# A minibinder on the sheet of a MoaD/ThiS family protein

The surface we examined was a stretch of β-sheet, hydrophobic in the middle and charged around the rim, on a MoaD/ThiS family protein from Caulobacterales. A 90-residue minibinder covered it with a sheet of its own. Every structure and binding effect you will meet here was computed rather than measured, and may be mistaken.

Here was the target: MDERRRGRELAADLRPSAGNLLRRGGAPRMISVFVPSQLTAYTGGVTRVQAQGGTVGAVLDDLDRAYPGLKFRVIDEQDRVRRHMRLFVGQEETRDVRRSIAPGEELLIFGALSGG

And here was the starting binder: ELRRFARRLRRAVEELERSRAIGEKRYLAVEAPMPDGTYYRIQAFLSLVAPGEVSVHVLFQRNSPEGILDEAERPSLDAVLAKIEEIARQ

Predicted structure:
């Protein structure tokens, strides 16, 4: 019975008084994100940050709330990944902000001009 | 081992340099244990972005059982090879 299910099943079930229960620790969908060196000015010098979201776009939106301006260095106003930016979910490159990001996957952001 | 990975990486870059399929991609990875009990996970993301021009992004991630200790990207082959040699000398 113990297939680490204690966390997964309860994580989907958040609605305390609206939300305060359930789980030790709460379990928002946190996605680990690598930020390339040319953009770390937006994160205060930090290259690995956490963000909430189930898609590339949602994660970028959350990052922009924490680090204003970061999103538009990566995608344009039409949600297209800029030509010199490369995004990876796990091992798979994507240019589609609607690409899902599963628990345990990460988002890697690389810039063609950064360091290279 | 790390030096073997470096040779594979250089070969992959050379193969992509000769490719005419713009957008062709390669992914290579290796894990290398360190004397202090941590390990590096090295991931190379390669793509042909223009005739003869290969984009090279390599993420060096040092890990422990508790999580990621350090992480850095190296976006050129020369920088990547220098870092690999630095790690291999340990």
């Amino acid at each position: 019975m113990d297939e680490r299910r204690r966390g997964r099943e309860l994580a989907a079930d958040l609605r305390p008084s609206a939300g305060n229960l359930l789980r030790r620790g709460g379990a928002p969908r946190m996605i680990s994100v690598f930020v390339p060196s040319q953009l770390t000015a937006y994160t205060g010098g930090v290259t690995r940050v956490q963000a909430q979201g189930g898609t590339v776009g949602a994660v970028l939106d959350d990052l922009d709330r924490a680090y204003p301006g970061l999103k538009f260095r990566v995608i344009d106003e039409q949600d297209r990944v800029r030509r010199h930016m490369r995004l990876f979910v796990g091992q798979e490159e994507t240019r589609d902000v609607r690409r899902s990001i599963a628990p345990g996957e990460e988002l890697l952001i690389f810039g063609a001009l950064s360091g290279g | 081992e790390l030096r073997r990975f470096a040779r594979r990486l250089r070969r992959a870059v050379e193969e992509l340099e000769r490719s005419r399929a713009i957008g062709e991609k390669r992914y290579l990875a290796v894990e290398a244990p360190m004397p202090d009990g941590t390990y590096y996970r090295i991931q190379a993301f390669l793509s042909l972005v223009a005739p003869g021009e290969v984009s090279v992004h390599v993420l060096f991630q040092r890990n422990s059982p508790e999580g990621i200790l350090d992480e850095a990207e190296r976006p050129s082959l020369d920088a990547v090879l220098a870092k690999i040699e630095e790690i291999a000398r340990q």

The target's hydrophobic patch consisted of Phe34, Phe88, Leu108 and Phe110. Against it the binder set Phe45, His57, Leu59, Glu71 and Glu73. Around the rim, the binder's Ser47 and Ser55 hydrogen-bonded to the target's Arg86, while its Glu71 and Lys25 formed salt bridges with the target's Arg48 and Glu93, respectively. Each variant was built on the current lead, the best design up to that point, and compared with it.

## The central strands and the loop at position 75

We began with P75A, which was a large predicted loss for binding. The binder's Pro75 sat in a loop and only grazed the target's Ser114, yet with alanine there, no reliable complex could be modelled. So faint a contact hardly explained the result. Proline restricts the backbone, and my inference was that it held this loop in a useful shape.

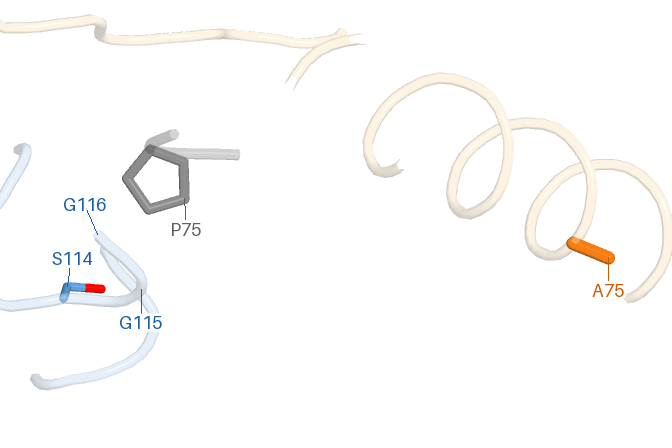
P75A, laid onto the earlier pose near the target's Ser114, Gly115 and Gly116, with the old side chain gray, the new one orange and target residues blue. Here and below, any dashes link polar atoms that lie close in one sampled model; the text counts only contacts that most of the models share.

Next we looked at F45Y with H57Y, and the predicted call was enhanced binding. On the binder's second strand, Tyr45 kept the phenylalanine's packing against the target's Phe88, Gln91 and Leu108, gave up Phe110, and hydrogen-bonded to the backbone of Gly90. On the third strand, His57 had rested only on the target's Phe110, whereas Tyr57 also reached Arg86, Phe88 and Ala112.

Elsewhere, the binder's Gln43 gained a hydrogen bond to the target's Glu106, and its Ile68 and Glu71 settled against Arg48, while Lys25 lost its packing and Ser55 its hydrogen bond. Broad rings with polar tips plausibly suited a greasy patch with polar borders, though I could not divide the credit. Both tyrosines went into the current lead.

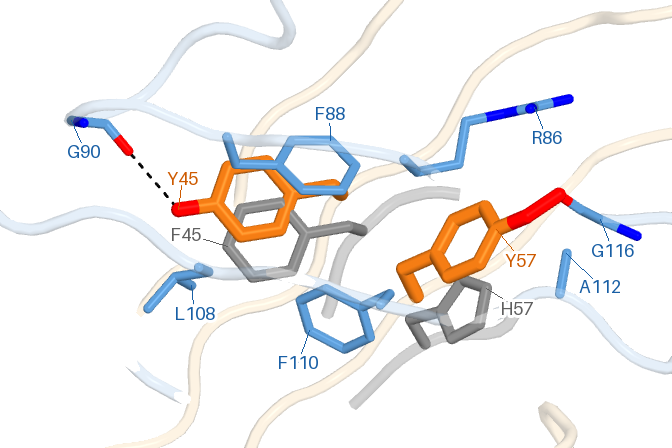
F45Y and H57Y among the target's Arg86, Phe88, Gly90, Leu108 and Phe110.

Introducing S55L with P75A gave us a steep decline in predicted binding. Ser55, on the binder's third strand, had just brushed the target's Gly115, and Pro75 had no consistent partner. The variant found no convincing pose. Since P75A had done the same alone, we learned little about the leucine.

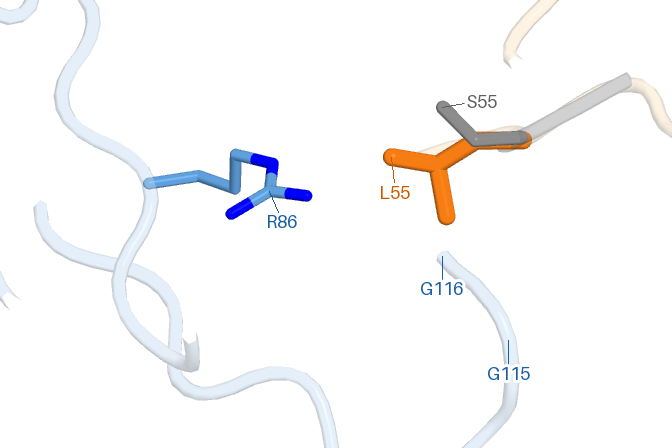
S55L, laid onto the earlier pose beside the target's Arg86, Gly115 and Gly116.

## The rim around the target's Arg86, Gln91 and Arg48

Bearing V49D, the binder was predicted to hold the target more strongly. Val49, on its second strand, had made no lasting contact, but aspartate formed a salt bridge with the target's Arg86. The binder's Glu71 also picked up a hydrogen bond to the target's Thr47. Here was a single mutation with a natural reading: an idle hydrophobic side chain had become a charge partner. Asp49 joined the current lead.

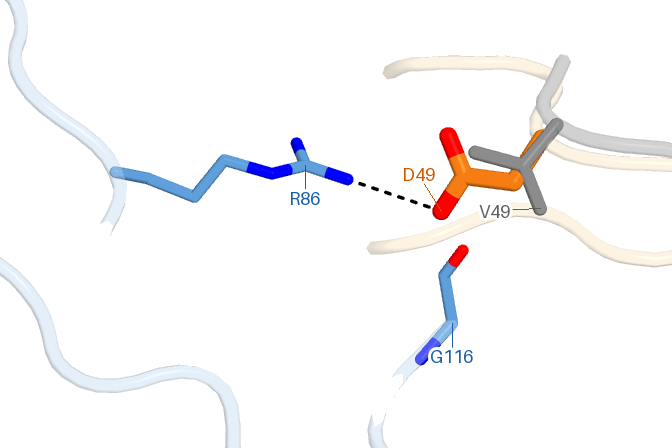
V49D with the target's Arg86 and Gly116.

Y27F with R41Y, compared with the current lead, produced much looser binding in the prediction. On the binder's first strand, phenylalanine leaned on the target's Gln91 just as tyrosine had. On the second, neither Arg41 nor Tyr41 held a steady contact. Farther away, the binder's Glu71 lost its bond to the target's Thr47 and its packing on Arg48. The contacts at the mutated sites did not account for so large an effect.

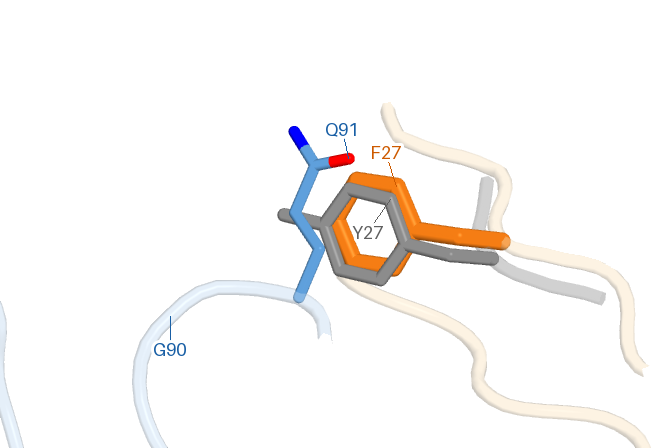
Y27F beside the target's Gly90 and Gln91.

Q43N with Y45F was a heavy loss for computed binding. On the binder's second strand, Gln43 had lightly touched the target's Leu108, and the shorter asparagine engaged nothing consistently. Phe45 regained the target's Phe110 but had no hydroxyl to offer the Gly90 backbone. The pose moved, and the binder's Glu71 let go of the target's Thr47. This fitted the idea that the hydroxyl helped position the binder, although the asparagine could have contributed.

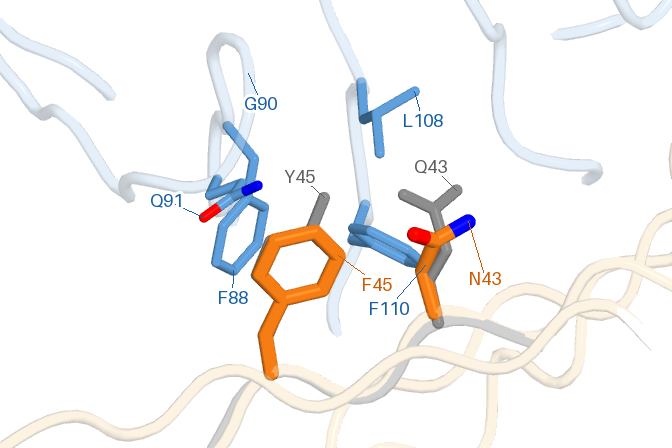
Y45F and Q43N, with the old binder laid onto the new pose, near the target's Phe88, Gly90, Gln91 and Leu108.

For L59M with E71Q, the prediction was sharply reduced binding. Methionine, on the binder's third strand, kept leucine's contacts with the target's Phe34 and Leu108 and added Phe110. Gln71, on the fourth strand, still met the target's Phe34 and Thr47, but lost both the salt bridge and the packing with Arg48. I suspected the missing charge, though this pair could not establish that.

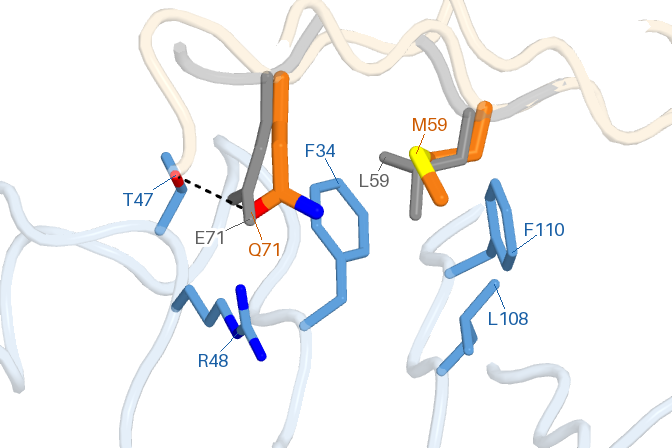
E71Q and L59M with the target's Phe34, Thr47, Arg48, Leu108 and Phe110.

With R41I and Q61N, what we got was a severe drop in modelled binding. The binder's Arg41 had lacked a regular partner, while Gln61, on the third strand, had hydrogen-bonded to the target's Arg48. No trustworthy pose emerged. Asparagine may have been too short for that bond, or removing Arg41 may have mattered in a way its contacts did not reveal.

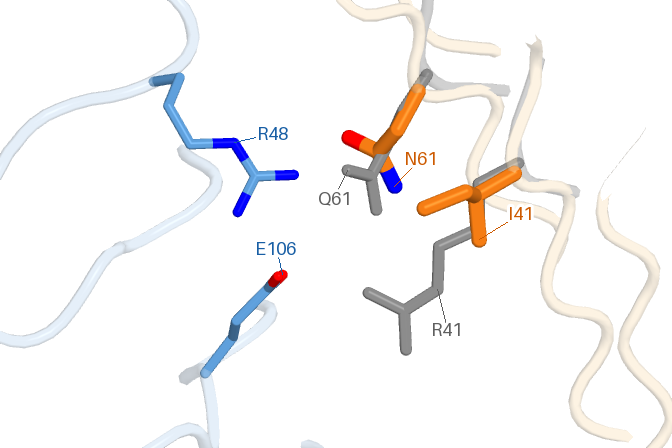
Q61N and R41I, laid onto the earlier pose near the target's Arg48 and Glu106.

Carrying S47D, the binder was expected to bind far less strongly. Ser47, on its second strand, had by then only skimmed the target's Arg86, and the aspartate variant could not be placed with confidence. You might have expected another salt bridge. But the binder's Asp49 already served that arginine, and a second carboxylate so close may have been repelled, or costly to shield from water.

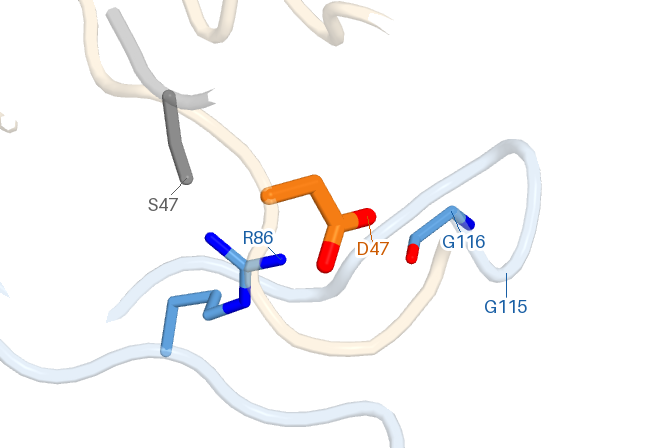
S47D, laid onto the earlier pose beside the target's Arg86, Gly115 and Gly116.

Q43R with R74K produced tighter predicted binding than the current lead. Where Gln43 had merely brushed the target's Leu108, arginine made a salt bridge with Glu106, despite coming near the like charge of Arg48. Position 74, on the binder's fourth strand, had no stable contact with either side chain. The binder's Ser55 recovered its bond to the target's Arg86, while Glu71 lost its Thr47 bond and its packing on Arg48. The new salt bridge seemed the likeliest cause, but was never tested alone. Both mutations were carried forward.

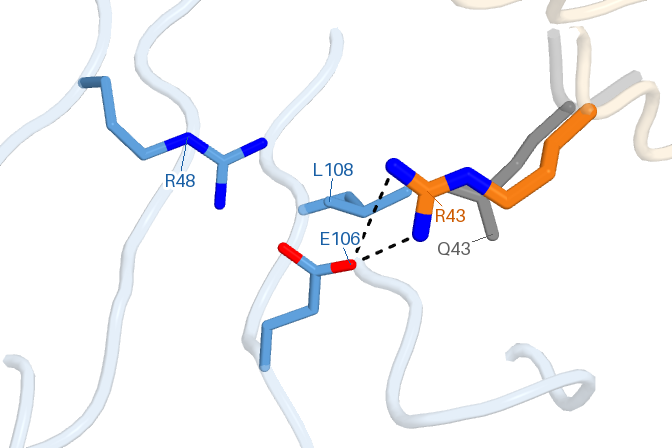
Q43R with the target's Arg48, Glu106 and Leu108.

D49W with E71D was a major predicted loss. Tryptophan gave up the salt bridge to the target's Arg86 and found nothing in exchange. The binder's Ser55 also released that arginine, and its Tyr57 came off the target's Phe88. Asp71, although shorter than glutamate, preserved both the packing on the target's Phe34 and the Arg48 salt bridge. The visible damage therefore pointed toward position 49, without clearing position 71.

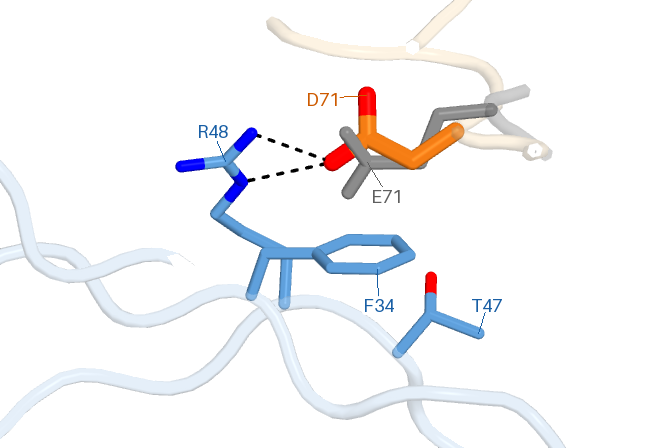
E71D, with the old binder laid onto the new pose, near the target's Phe34, Thr47 and Arg48.

## The hydrophobic patch and its borders

We then tried Y45A with P75A, and the computed verdict was greatly reduced binding. The binder's Tyr45 had covered the target's Phe88, Gln91 and Leu108 and bonded to Gly90, and Pro75 now rested on the target's Leu113. No credible pose remained. Removing a central ring probably left a gap, but P75A had already erased the pose by itself in the starting design.

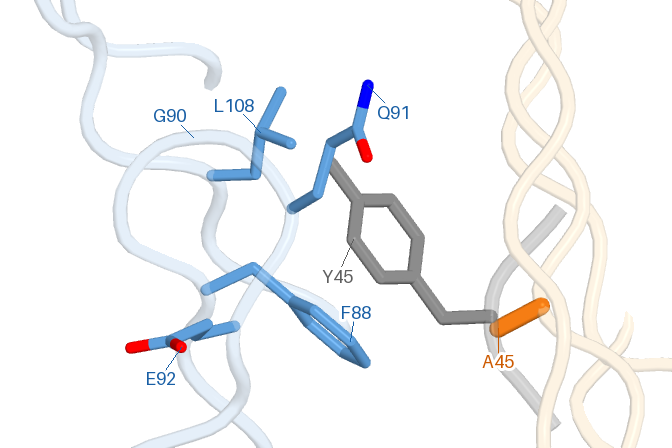
Y45A with the target's Phe88, Gly90, Gln91, Glu92 and Leu108.

Bringing in E73Q and S76T gave a decline in predicted binding. Glu73, on the binder's fourth strand, had packed against the target's Phe34, Pro36 and Phe110 and hydrogen-bonded to both the backbone and side chain of Ser37. Glutamine kept only Phe110 and bonded to the Gly111 backbone instead, while the binder's Leu59 gained contact with Phe110. Loop position 76 had no steady partner either way. A carboxylate accepts hydrogen bonds through both oxygens, which may have made it the better match for Ser37.

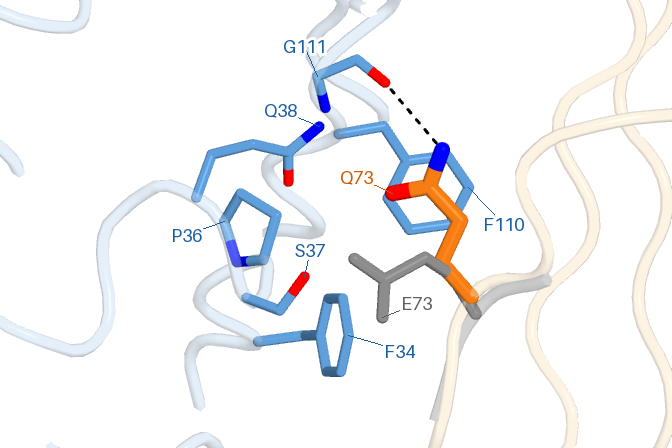
E73Q among the target's Phe34, Pro36, Ser37, Phe110 and Gly111.

With R43F and E71L in place, the binder was modelled as binding much more weakly. Arg43 had paired with the target's Glu106, and Glu71 with its Arg48, while also lying on Phe34. Hydrophobic replacements could make neither salt bridge, and no dependable pose was found. I took this to mean that the border called for charge partners, though the separate costs stayed unknown.

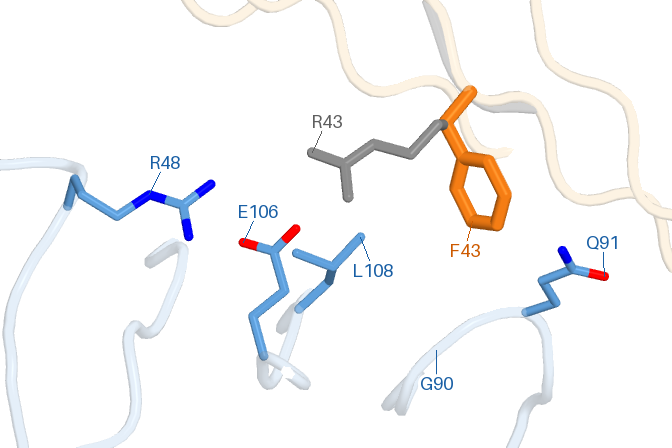
R43F, laid onto the earlier pose near the target's Arg48, Glu106 and Leu108.

Y57N, set against the current lead, produced looser computed binding. Tyrosine had spanned the target's Arg86, Phe88 and Phe110. Asparagine kept Phe110 and hydrogen-bonded to Arg86, but left Phe88. The binder's Tyr45 picked up Phe110, while its Asp49 and Ser55 both lost their hold on Arg86. The ring had apparently helped arrange that arginine for its neighbours.

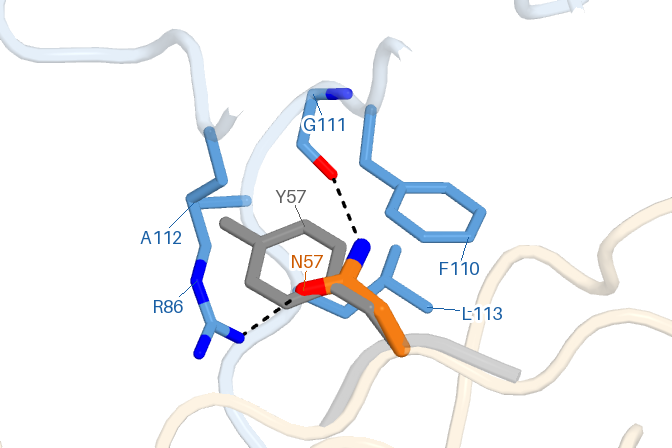
Y57N, with the old binder laid onto the new pose, beside the target's Arg86, Phe110 and Ala112.

L59M on its own was a predicted loss for binding. The binder's methionine stayed on the target's Phe34 but traded Leu108 for Phe110. Branched leucine probably fitted here better than a flexible, unbranched chain. The drop was milder than when E71Q had accompanied it, hinting that the glutamine had cost something too, although the lead had changed in between.

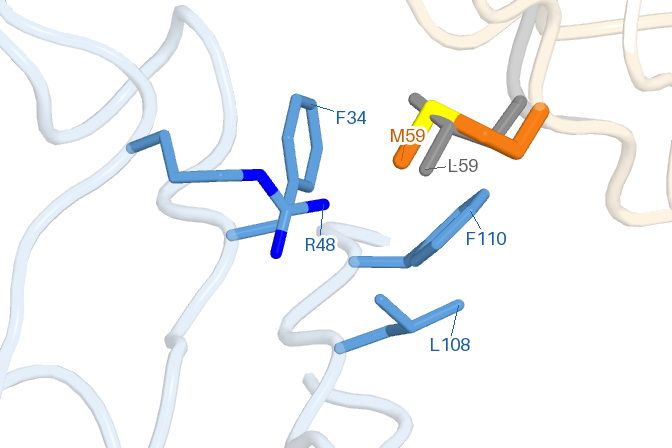
L59M with the target's Phe34, Arg48, Leu108 and Phe110.

On R43S with Y57M, the predicted call was strongly reduced binding. Serine lost the salt bridge to the target's Glu106, whereas methionine retained tyrosine's contacts with Arg86, Phe88 and Phe110. The binder changed its seating, and its Tyr45 gained the target's Phe110 but lost the bond to Gly90. Either the missing charge or the missing ring could have unsettled it.

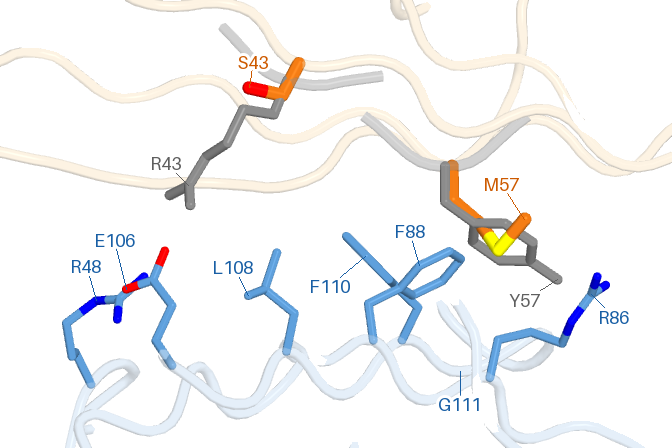
Y57M and R43S among the target's Arg48, Arg86, Phe88, Glu106 and Phe110.

Introducing Y57V brought a large decline in expected binding. Valine still touched the target's Phe88 and Phe110, and the binder's Leu59 also met Phe110, but position 57 no longer reached Arg86. Asparagine, which did reach it, had been predicted to lose less. That suggested hydrophobic contact alone was insufficient here, and that engaging the arginine mattered.

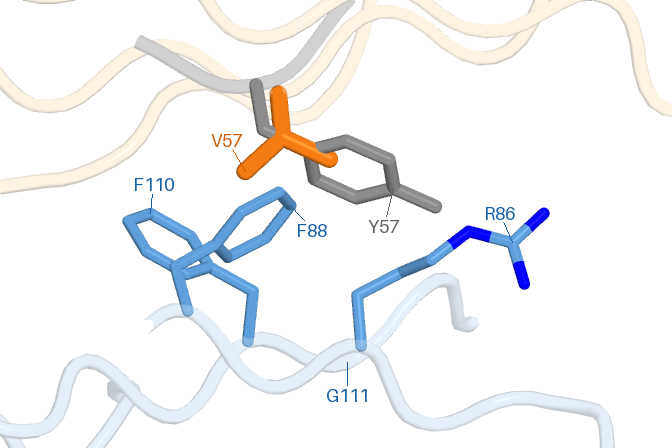
Y57V with the target's Arg86, Phe88, Phe110 and Gly111.

## The interface as a whole

The best design carried Q43R, F45Y, V49D, H57Y and R74K. It was predicted to bind far better than the starting binder, with a confidently modelled interface. In that model, the binder's Arg41 joined Arg43 in pairing with the target's Glu106, a possible clue to why both variants that replaced Arg41 had fared poorly.

Its sequence was: ELRRFARRLRRAVEELERSRAIGEKRYLAVEAPMPDGTYYRIRAYLSLDAPGEVSVYVLFQRNSPEGILDEAEKPSLDAVLAKIEEIARQ

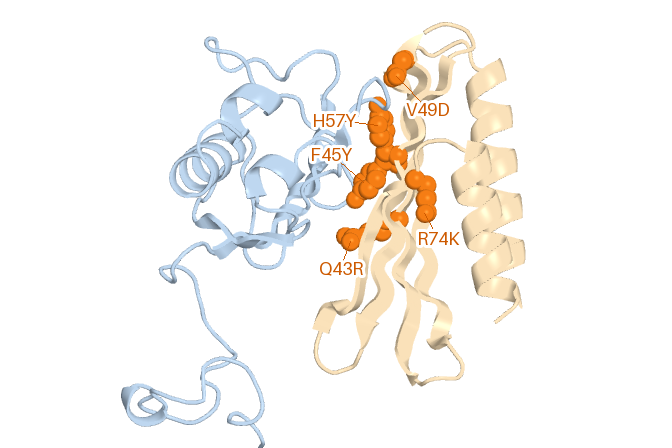
The final complex, with the target pale blue, the binder pale orange and side chains that differ from the start as orange spheres.

So what did this target want? Over its hydrophobic patch, the predictions favored tyrosine at binder position 45, bonding to the Gly90 backbone, and tyrosine at 57, stretching from the target's phenylalanines to Arg86. Leucine at 59 covered the target's Phe34 and Leu108.

Around the rim, they favored well-placed charges on the binder: Asp49 for the target's Arg86, Arg43 and probably Arg41 for Glu106, and Glu71 for Arg48. They also favored keeping the binder's Glu73 against the target's Ser37, a small neutral serine at 47, and proline at 75.

They argued against a smaller side chain at 57, methionine at 59, an extra acid at 47 and alanine at 75. With less certainty, because those mutations came in pairs, they also argued against replacing the rim's charges with neutral or hydrophobic side chains.